# Designing a minibinder against Cmr5

The target is the CRISPR type III-B/RAMP module-associated protein Cmr5 from Aquificota.

Target sequence: MKSKLQEIASFAYDCVKEVVEVKDKDLKEKYYSHARELPSMIVHNGLLTTCAFIRSKKNDEAWKKIEEHIKRYLKEIEIKEKEAEGKQVDSLVKFFSGLDLKGYRLYTRKVLYFAQWLKRVAEGELKYEEQAE

Starting binder: NKEKLKEEGMKVLQEFAKKAKKVKKKLEKEYLKTKDEDLLDEYWEIQKLNIKLVAEFSDIVDKLDDEEDLAKQYDLLYELMAEARREIKSLR

A model of the two together, with the target as the first chain:
């Protein structure tokens, strides 16, 4: 069985692979850009506010894809054993706002680690030339 | 319009989050030096306020997007932004 850290990295790779195989160039470029910004957003604005920002971007298909990937990460990697206890992750804001301080800080670190892997893998797998800006 | 107001609300929440993070970091550093439990309580109060503001914003945006009770939701959004702005000024 893979270590938890290897499992998270493998899951991030699978998420990015889905985007690599899409034919929509605009989606790929936006996902690349957003995945690279995501760790910084979490560090500077915190997990909750970052999730609210992403949700507010309903017309950005790449942000919707990133939101979906975070939800799946939580469901399949971090809380899958609790499915019998009832809740799917329907809203990131609702899920994280229901945590106590210890849980919120723990999940911030977990999601940040996942986001760092999304960035790393996107930089490697979405090989389109990076813009100098 | 609806999209402009949602955008303004998000900007206020981002400003709060940035200032709150700065204050929480100072409280954490001082707690580690002194072990003063009141500092940890202040940290938690700021976090609970952030949770409240973000959760209320999310609910308002959901109802605005579903076009439910727009006049009420606009009023609630203006009230939320005013509260957030007051809390930004009180941080320190």
């Amino acid at each position: 069985m893979k270590s938890k850290l290897q499992e998270i990295a493998s899951f991030a790779y699978d998420c990015v692979k889905e985007v690599v195989e899409v034919k929509d160039k605009d989606l790929k470029e936006k996902y690349y850009s957003h995945a690279r910004e995501l760790p910084s957003m979490i560090v500077h604005n915190g997990l909750l506010t970052t999730c609210a920002f992403i949700r507010s971007k309903k017309n950005d298909e790449a942000w919707k894809k990133i939101e979906e990937h975070i939800k799946r990460y939580l469901k399949e990697i971090e809380i899958k054993e609790k499915e019998a206890e009832g809740k799917q992750v329907d809203s990131l804001v609702k899920f994280f706002s229901g945590l106590d301080l210890k849980g919120y800080r723990l999940y911030t670190r977990k999601v940040l680690y996942f986001a760092q892997w999304l960035k790393r893998v996107a930089e490697g797998e979405l090989k389109y030339e990076e813009q100098a800006e | 319009n609806k999209e402009k107001l949602k955008e303004e609300g998000m900007k206020v929440l981002q400003e709060f989050a940035k200032k709150a993070k700065k204050v929480k970091k100072k409280l954490e550093k001082e707690y580690l030096k002194t072990k003063d439990e009141d500092l940890l309580d202040e940290y938690w109060e700021i976090q609970k306020l952030n949770i409240k503001l973000v959760a209320e914003f999310s609910d308002i945006v959901d109802k605005l997007d579903d076009e439910e009770d727009l006049a009420k939701q606009y009023d609630l959004l203006y009230e939320l932004m005013a509260e957030a702005r007051r809390e930004i000024k009180s941080l320190r």

All structures and binding outcomes described here were computed, and none was measured experimentally.

## The binder's helices and loop

Trial 1 introduced A17L/K21Y, and predicted binding was reduced relative to the starting design, the initial reference. A17 had rested against target N45 and T49, while K21 hydrogen-bonded to the backbone of target V43. The variant could not be placed reliably. Leucine may have crowded the alanine's space, or tyrosine may have disrupted the backbone bond.

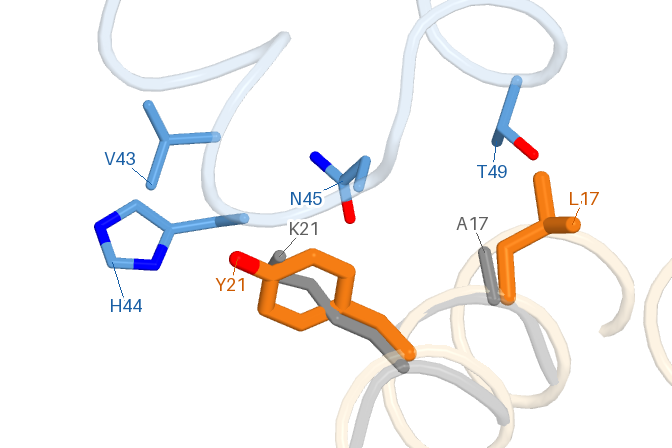
A17L/K21Y laid onto the earlier pose near target V43, H44, N45 and T49, with old side chains gray, new ones orange and target residues blue. Here and below, any dashes link polar atoms that lie close in one sampled model; some don't hold up in repeat predictions, and the text doesn't count them.

In trial 2, E67G/D75E weakened the modelled interaction and left the pose uncertain. Neither E67, in a loop, nor D75, in helix 3, had touched the target consistently, so contacts did not explain the result.

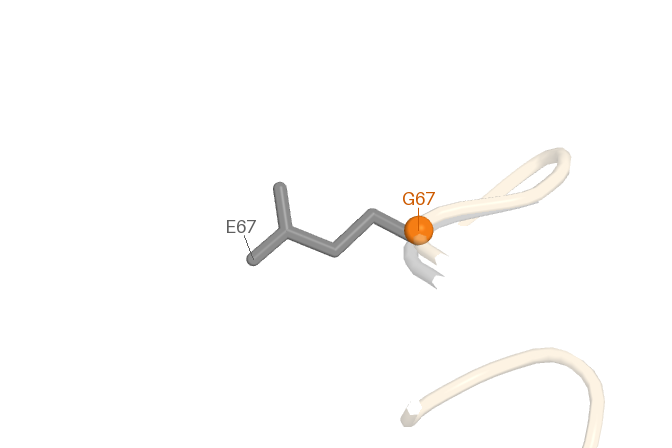
E67G laid onto the earlier pose, with no target residue close enough to draw.

With I51L/D62E in trial 3, predicted affinity fell. On helix 2, I51 had lain against target L48 and S97, and D62 had formed a salt bridge with target R55. No dependable pose emerged. Even conservative changes alter branching or reach, and either could have spoiled the fit.

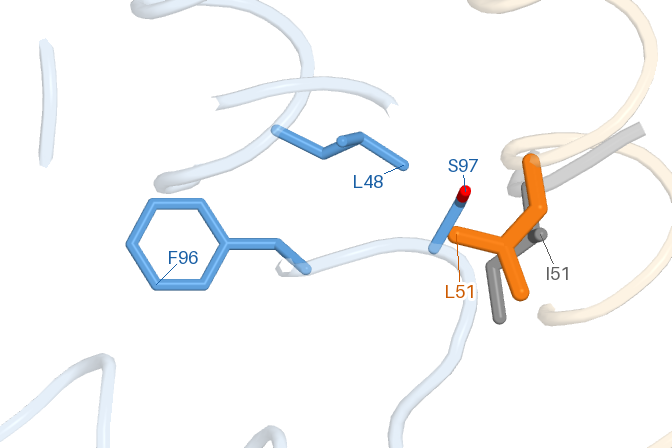
I51L beside target L48, F96 and S97.

Trial 4 combined A17S/Y43W, and predicted binding was greatly improved. S17 kept the alanine's contacts and added a hydrogen bond to target T49, as a small hydroxyl-bearing residue can do with little extra bulk. Y43 had rested on target L101, whereas the broader W43 also covered target D100 and Y104. Binder L13, K21 and E28 gained contacts, while W44 and I51 lost some. Either change could have contributed, and both entered the new reference.

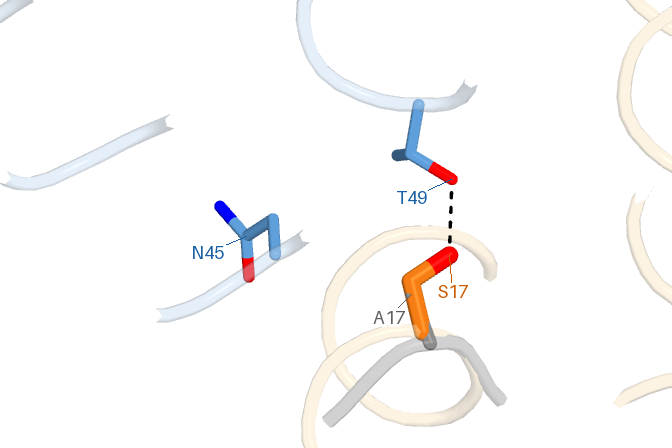
A17S beside target N45 and T49.

## Around target T49 and F53

Trial 5 tested K18H/V54T, which made predicted binding much weaker. H18 gained a backbone hydrogen bond and closer contact with target H44, which K18 had only grazed. However, V54 had nestled against target L48, A52 and V93, and T54 scarcely reached them. A hydroxyl may have been unwelcome on this nonpolar patch. Binder L32 also lost contact with target R105.

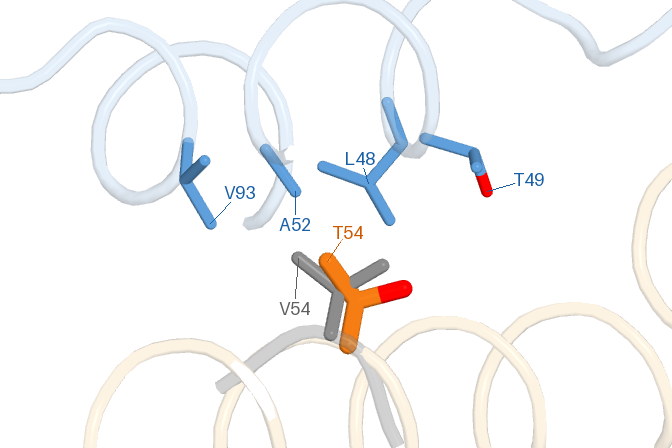
V54T beside target L48, T49, A52 and V93.

M10L/N50H, in trial 6, was expected to reduce affinity sharply. M10 had leaned on target F53, and N50 had touched target L48 and hydrogen-bonded to target T49. The variant had no trustworthy pose. Branched leucine might have fitted less well than flexible methionine, or the histidine ring might have disturbed the hydrogen bond.

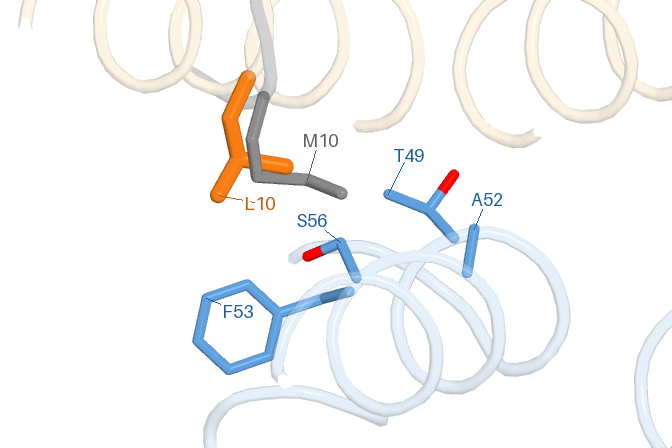
M10L beside target T49, A52, F53 and S56.

For E7R/Q47A in trial 7, predicted affinity dropped steeply, and the binder's placement became uncertain. E7 had no stable target contact, and Q47 had only brushed target L48 and Y104. Such sparse contacts offered little explanation, although reversing a charge can have effects at a distance.

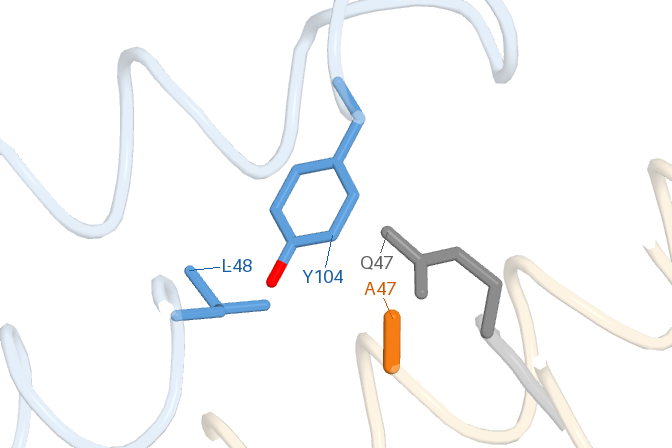
Q47A beside target L48 and Y104.

Trial 8, K6R/L13E, also made the modelled interaction much weaker, with no reliable pose. K6 had made no lasting contact, but L13 had lain against target T49. Replacing leucine with a carboxylate, which is costly to bury, was a plausible but unseparated cause.

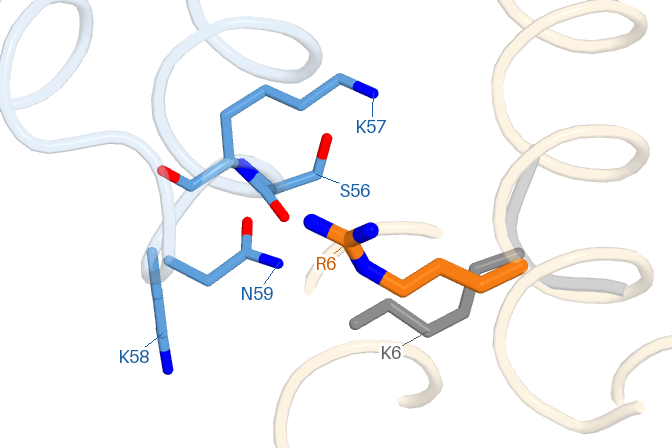
K6R laid onto the earlier pose near target S56, K57, K58 and N59.

In trial 9, M10I/I51T greatly reduced predicted binding. I10 kept the contact with target F53 and added target A52, while T51 still met target S97. Binder Q47 moved against target Y104, but L13 lost target T49 and L32 lost target R105. Threonine's smaller nonpolar surface may have supported the interface less well, though the direct contacts showed no clear defect.

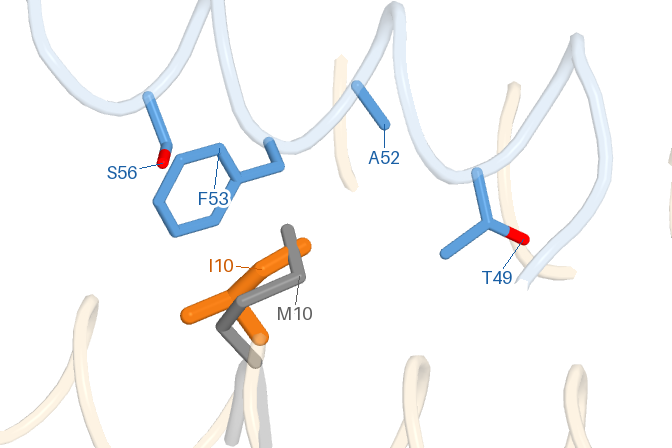
M10I beside target T49, A52, F53 and S56.

## Helix 2 and its partners

Trial 10 introduced W44D/Q47E, and predicted affinity rose. W44 had rested against target D100, whereas D44 touched target L101 and formed a salt bridge with target R105. E47 lay against target L101 and Y104, making fuller contact than glutamine had. Binder W43, K48 and I51 gained contacts with target R105, L101 and L48 respectively, while L13, K21 and E28 on helix 1 lost some. Negative charge probably suited the neighborhood of the target's arginine. Both changes were carried into the reference.

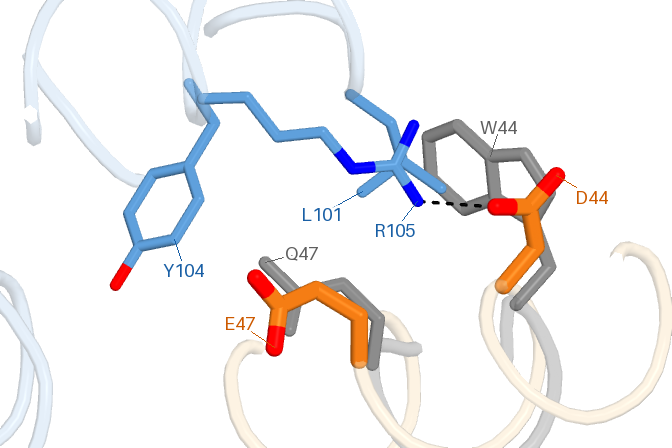
W44D/Q47E beside target L101, Y104 and R105, with the old binder laid onto the new pose.

With M10L/S58A in trial 11, predicted binding was far weaker. L10 touched target A52 and F53 just as methionine had, and A58 retained the serine's contact with target V93. Binder S17 even gained a hydrogen bond to the backbone of target N45. The contacts did not account for the decline, although M10L had now appeared in two unfavorable pairs.

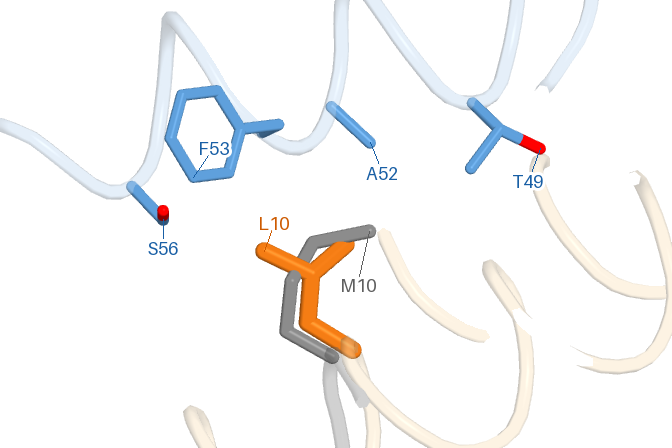
M10L beside target T49, A52, F53 and S56.

Trial 12 paired I51Y/D62E, and predicted affinity fell heavily. I51 had fitted among target L48, S97 and Y104, while D62 held its salt bridge to target R55. No convincing pose remained. Leucine, threonine and tyrosine at binder position 51 had all accompanied declines, suggesting a preference for isoleucine's shape. However, D62E was present in two of those trials and could have been responsible there.

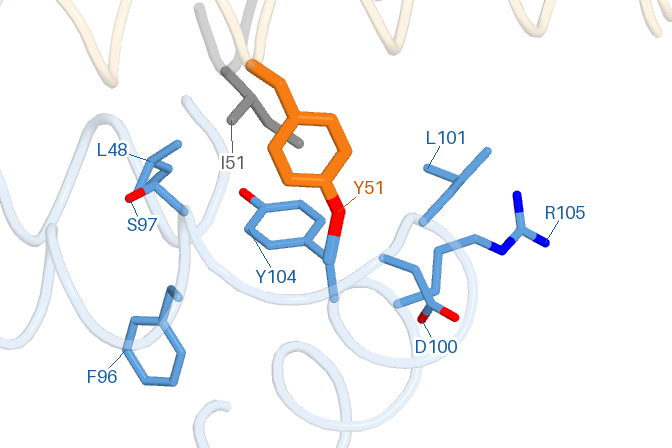
I51Y beside target L48, F96, S97, D100, L101, Y104 and R105.

Q14E/E47Y, in trial 13, was expected to reduce affinity substantially and gave no dependable placement. Q14 had skimmed target N45, T49 and F53, and E47 had lain against target L101 and Y104. Tyrosine may have been too bulky or lacked a useful charge, while E14 may have brought charge into an unsuitable site.

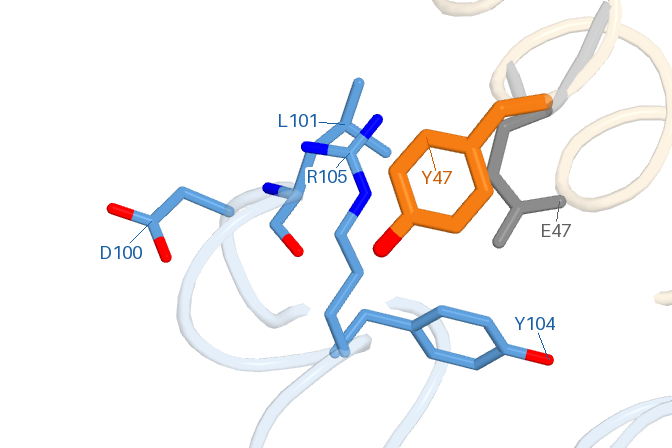
E47Y laid onto the earlier pose near target D100, L101, Y104 and R105.

## Target V43 to G46 and the surrounding interface

In trial 14, K21Q/V54A made the modelled interaction stronger. Q21 preserved the hydrogen bond to the backbone of target V43 and also settled against target H44, N45 and G46. A neutral amide may have suited this snug site better than charged lysine. V54 had touched target L48 and T49, whereas A54 touched only L48. Meanwhile, binder L13 regained contact with target T49, and N50 regained its hydrogen bond to that residue. Alanine may have allowed a closer approach without threonine's polarity. The pair became part of the reference, with their individual effects unresolved.

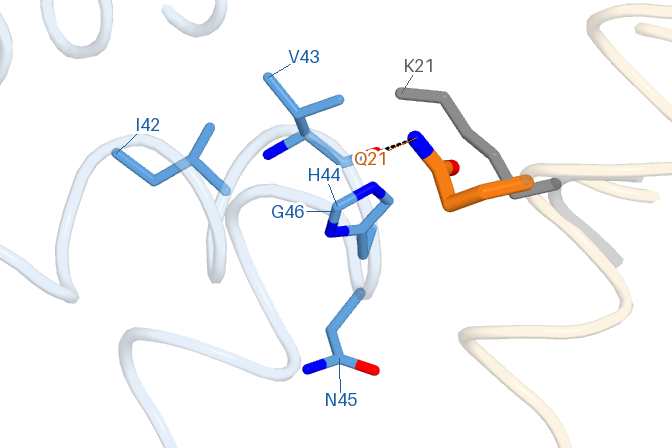
K21Q beside target I42, V43, H44, N45 and G46.

Trial 15 restored two starting residues through Q21K/D44W, and predicted binding was strongly reduced. The changes removed the glutamine that fitted along target V43 to G46 and the aspartate that paired with target R105, and the pose became unreliable. This supported the value of at least one of them in this background, since earlier references had accommodated both K21 and W44.

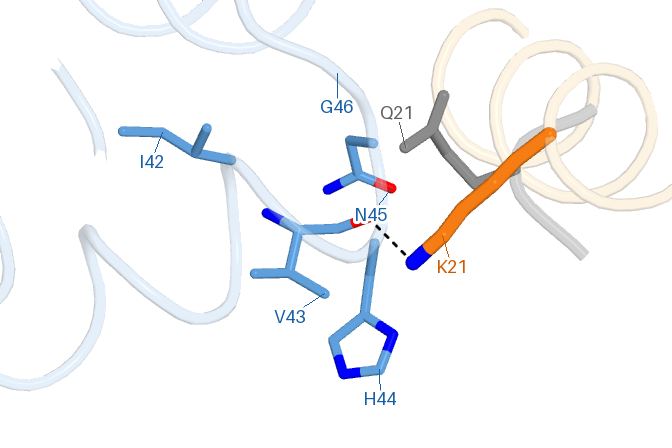
Q21K beside target I42, V43, H44, N45 and G46.

With M10I/S58A in trial 16, predicted binding was essentially unchanged, so the reference was kept. I10 still met target F53, and A58 still met target V93. Binder E7 gained a salt bridge to target K57, Q14 reached target N45 and F57 reached target S56, while Q21 lost target G46. Tolerance of this pair cast suspicion on I51T in trial 9 and M10L in trial 11, although those trials had different references.

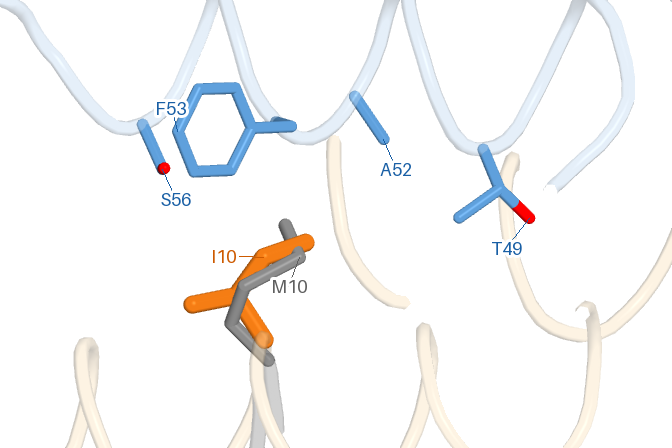
M10I beside target T49, A52, F53 and S56.

Trial 17 tested N50F/D65N, and predicted affinity fell markedly. N50 had hydrogen-bonded to target T49, whereas F50, whose side chain cannot make that bond, lay against target N45. Binder L13 and S17 also lost hold of target T49, though S17 found the backbone of target H44. N65 kept the aspartate's contact with target K58 and added hydrogen bonds to target R55 and K58, but gave up a negative charge beside these basic residues. Binder K6 bonded to the backbone of target S56, and K2 came near the like-charged target K58. Disruption around target T49, poorer charge matching or both probably outweighed the new bonds.

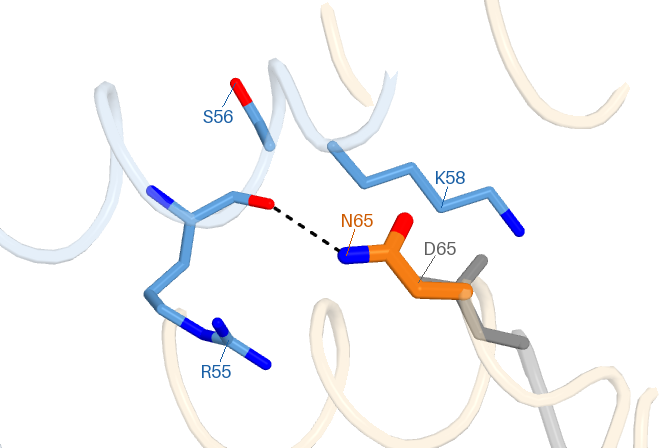
D65N beside target R55, S56 and K58.

## What the target asks of a binder

The best design overall came from trial 14 and carried A17S/K21Q/Y43W/W44D/Q47E/V54A. Its modelled interface was confident, and its predicted binding was much stronger than that of the starting design.

Final binder: NKEKLKEEGMKVLQEFSKKAQKVKKKLEKEYLKTKDEDLLDEWDEIEKLNIKLAAEFSDIVDKLDDEEDLAKQYDLLYELMAEARREIKSLR

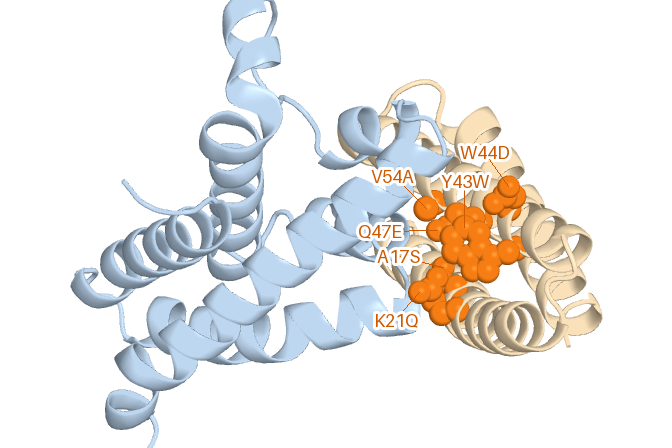
The final complex, with the target pale blue, the binder pale orange and side chains that differ from the start shown as orange spheres.

The predictions favor compact polar side chains along target V43 to T49. Binder Q21 hydrogen-bonded to the backbone of target V43, while S17 and N50 bonded to target T49, with nonpolar L13 alongside. They also favor hydrophobic residues of suitable shape: binder M10 against target F53, with isoleucine apparently tolerated, I51 among target L48, S97 and Y104, and a small A54 against target L48. Binder S58 met target V93, where alanine also seemed acceptable.

Around target L101, Y104 and R105, the favored arrangement combined the broad ring of binder W43 with acidic D44 and E47. Near target R55 and K58, it retained binder D62 and D65, placing negative charge opposite positive charge there too.

The predictions argue against large rings at binder positions 21, 47, 50 and 51, leucine at 10 or 17, charge at 13, threonine at 51 or 54, and lengthening D62. Because every trial changed two residues, these preferences remain inferences about individual positions, best supported where a change was seen with more than one partner.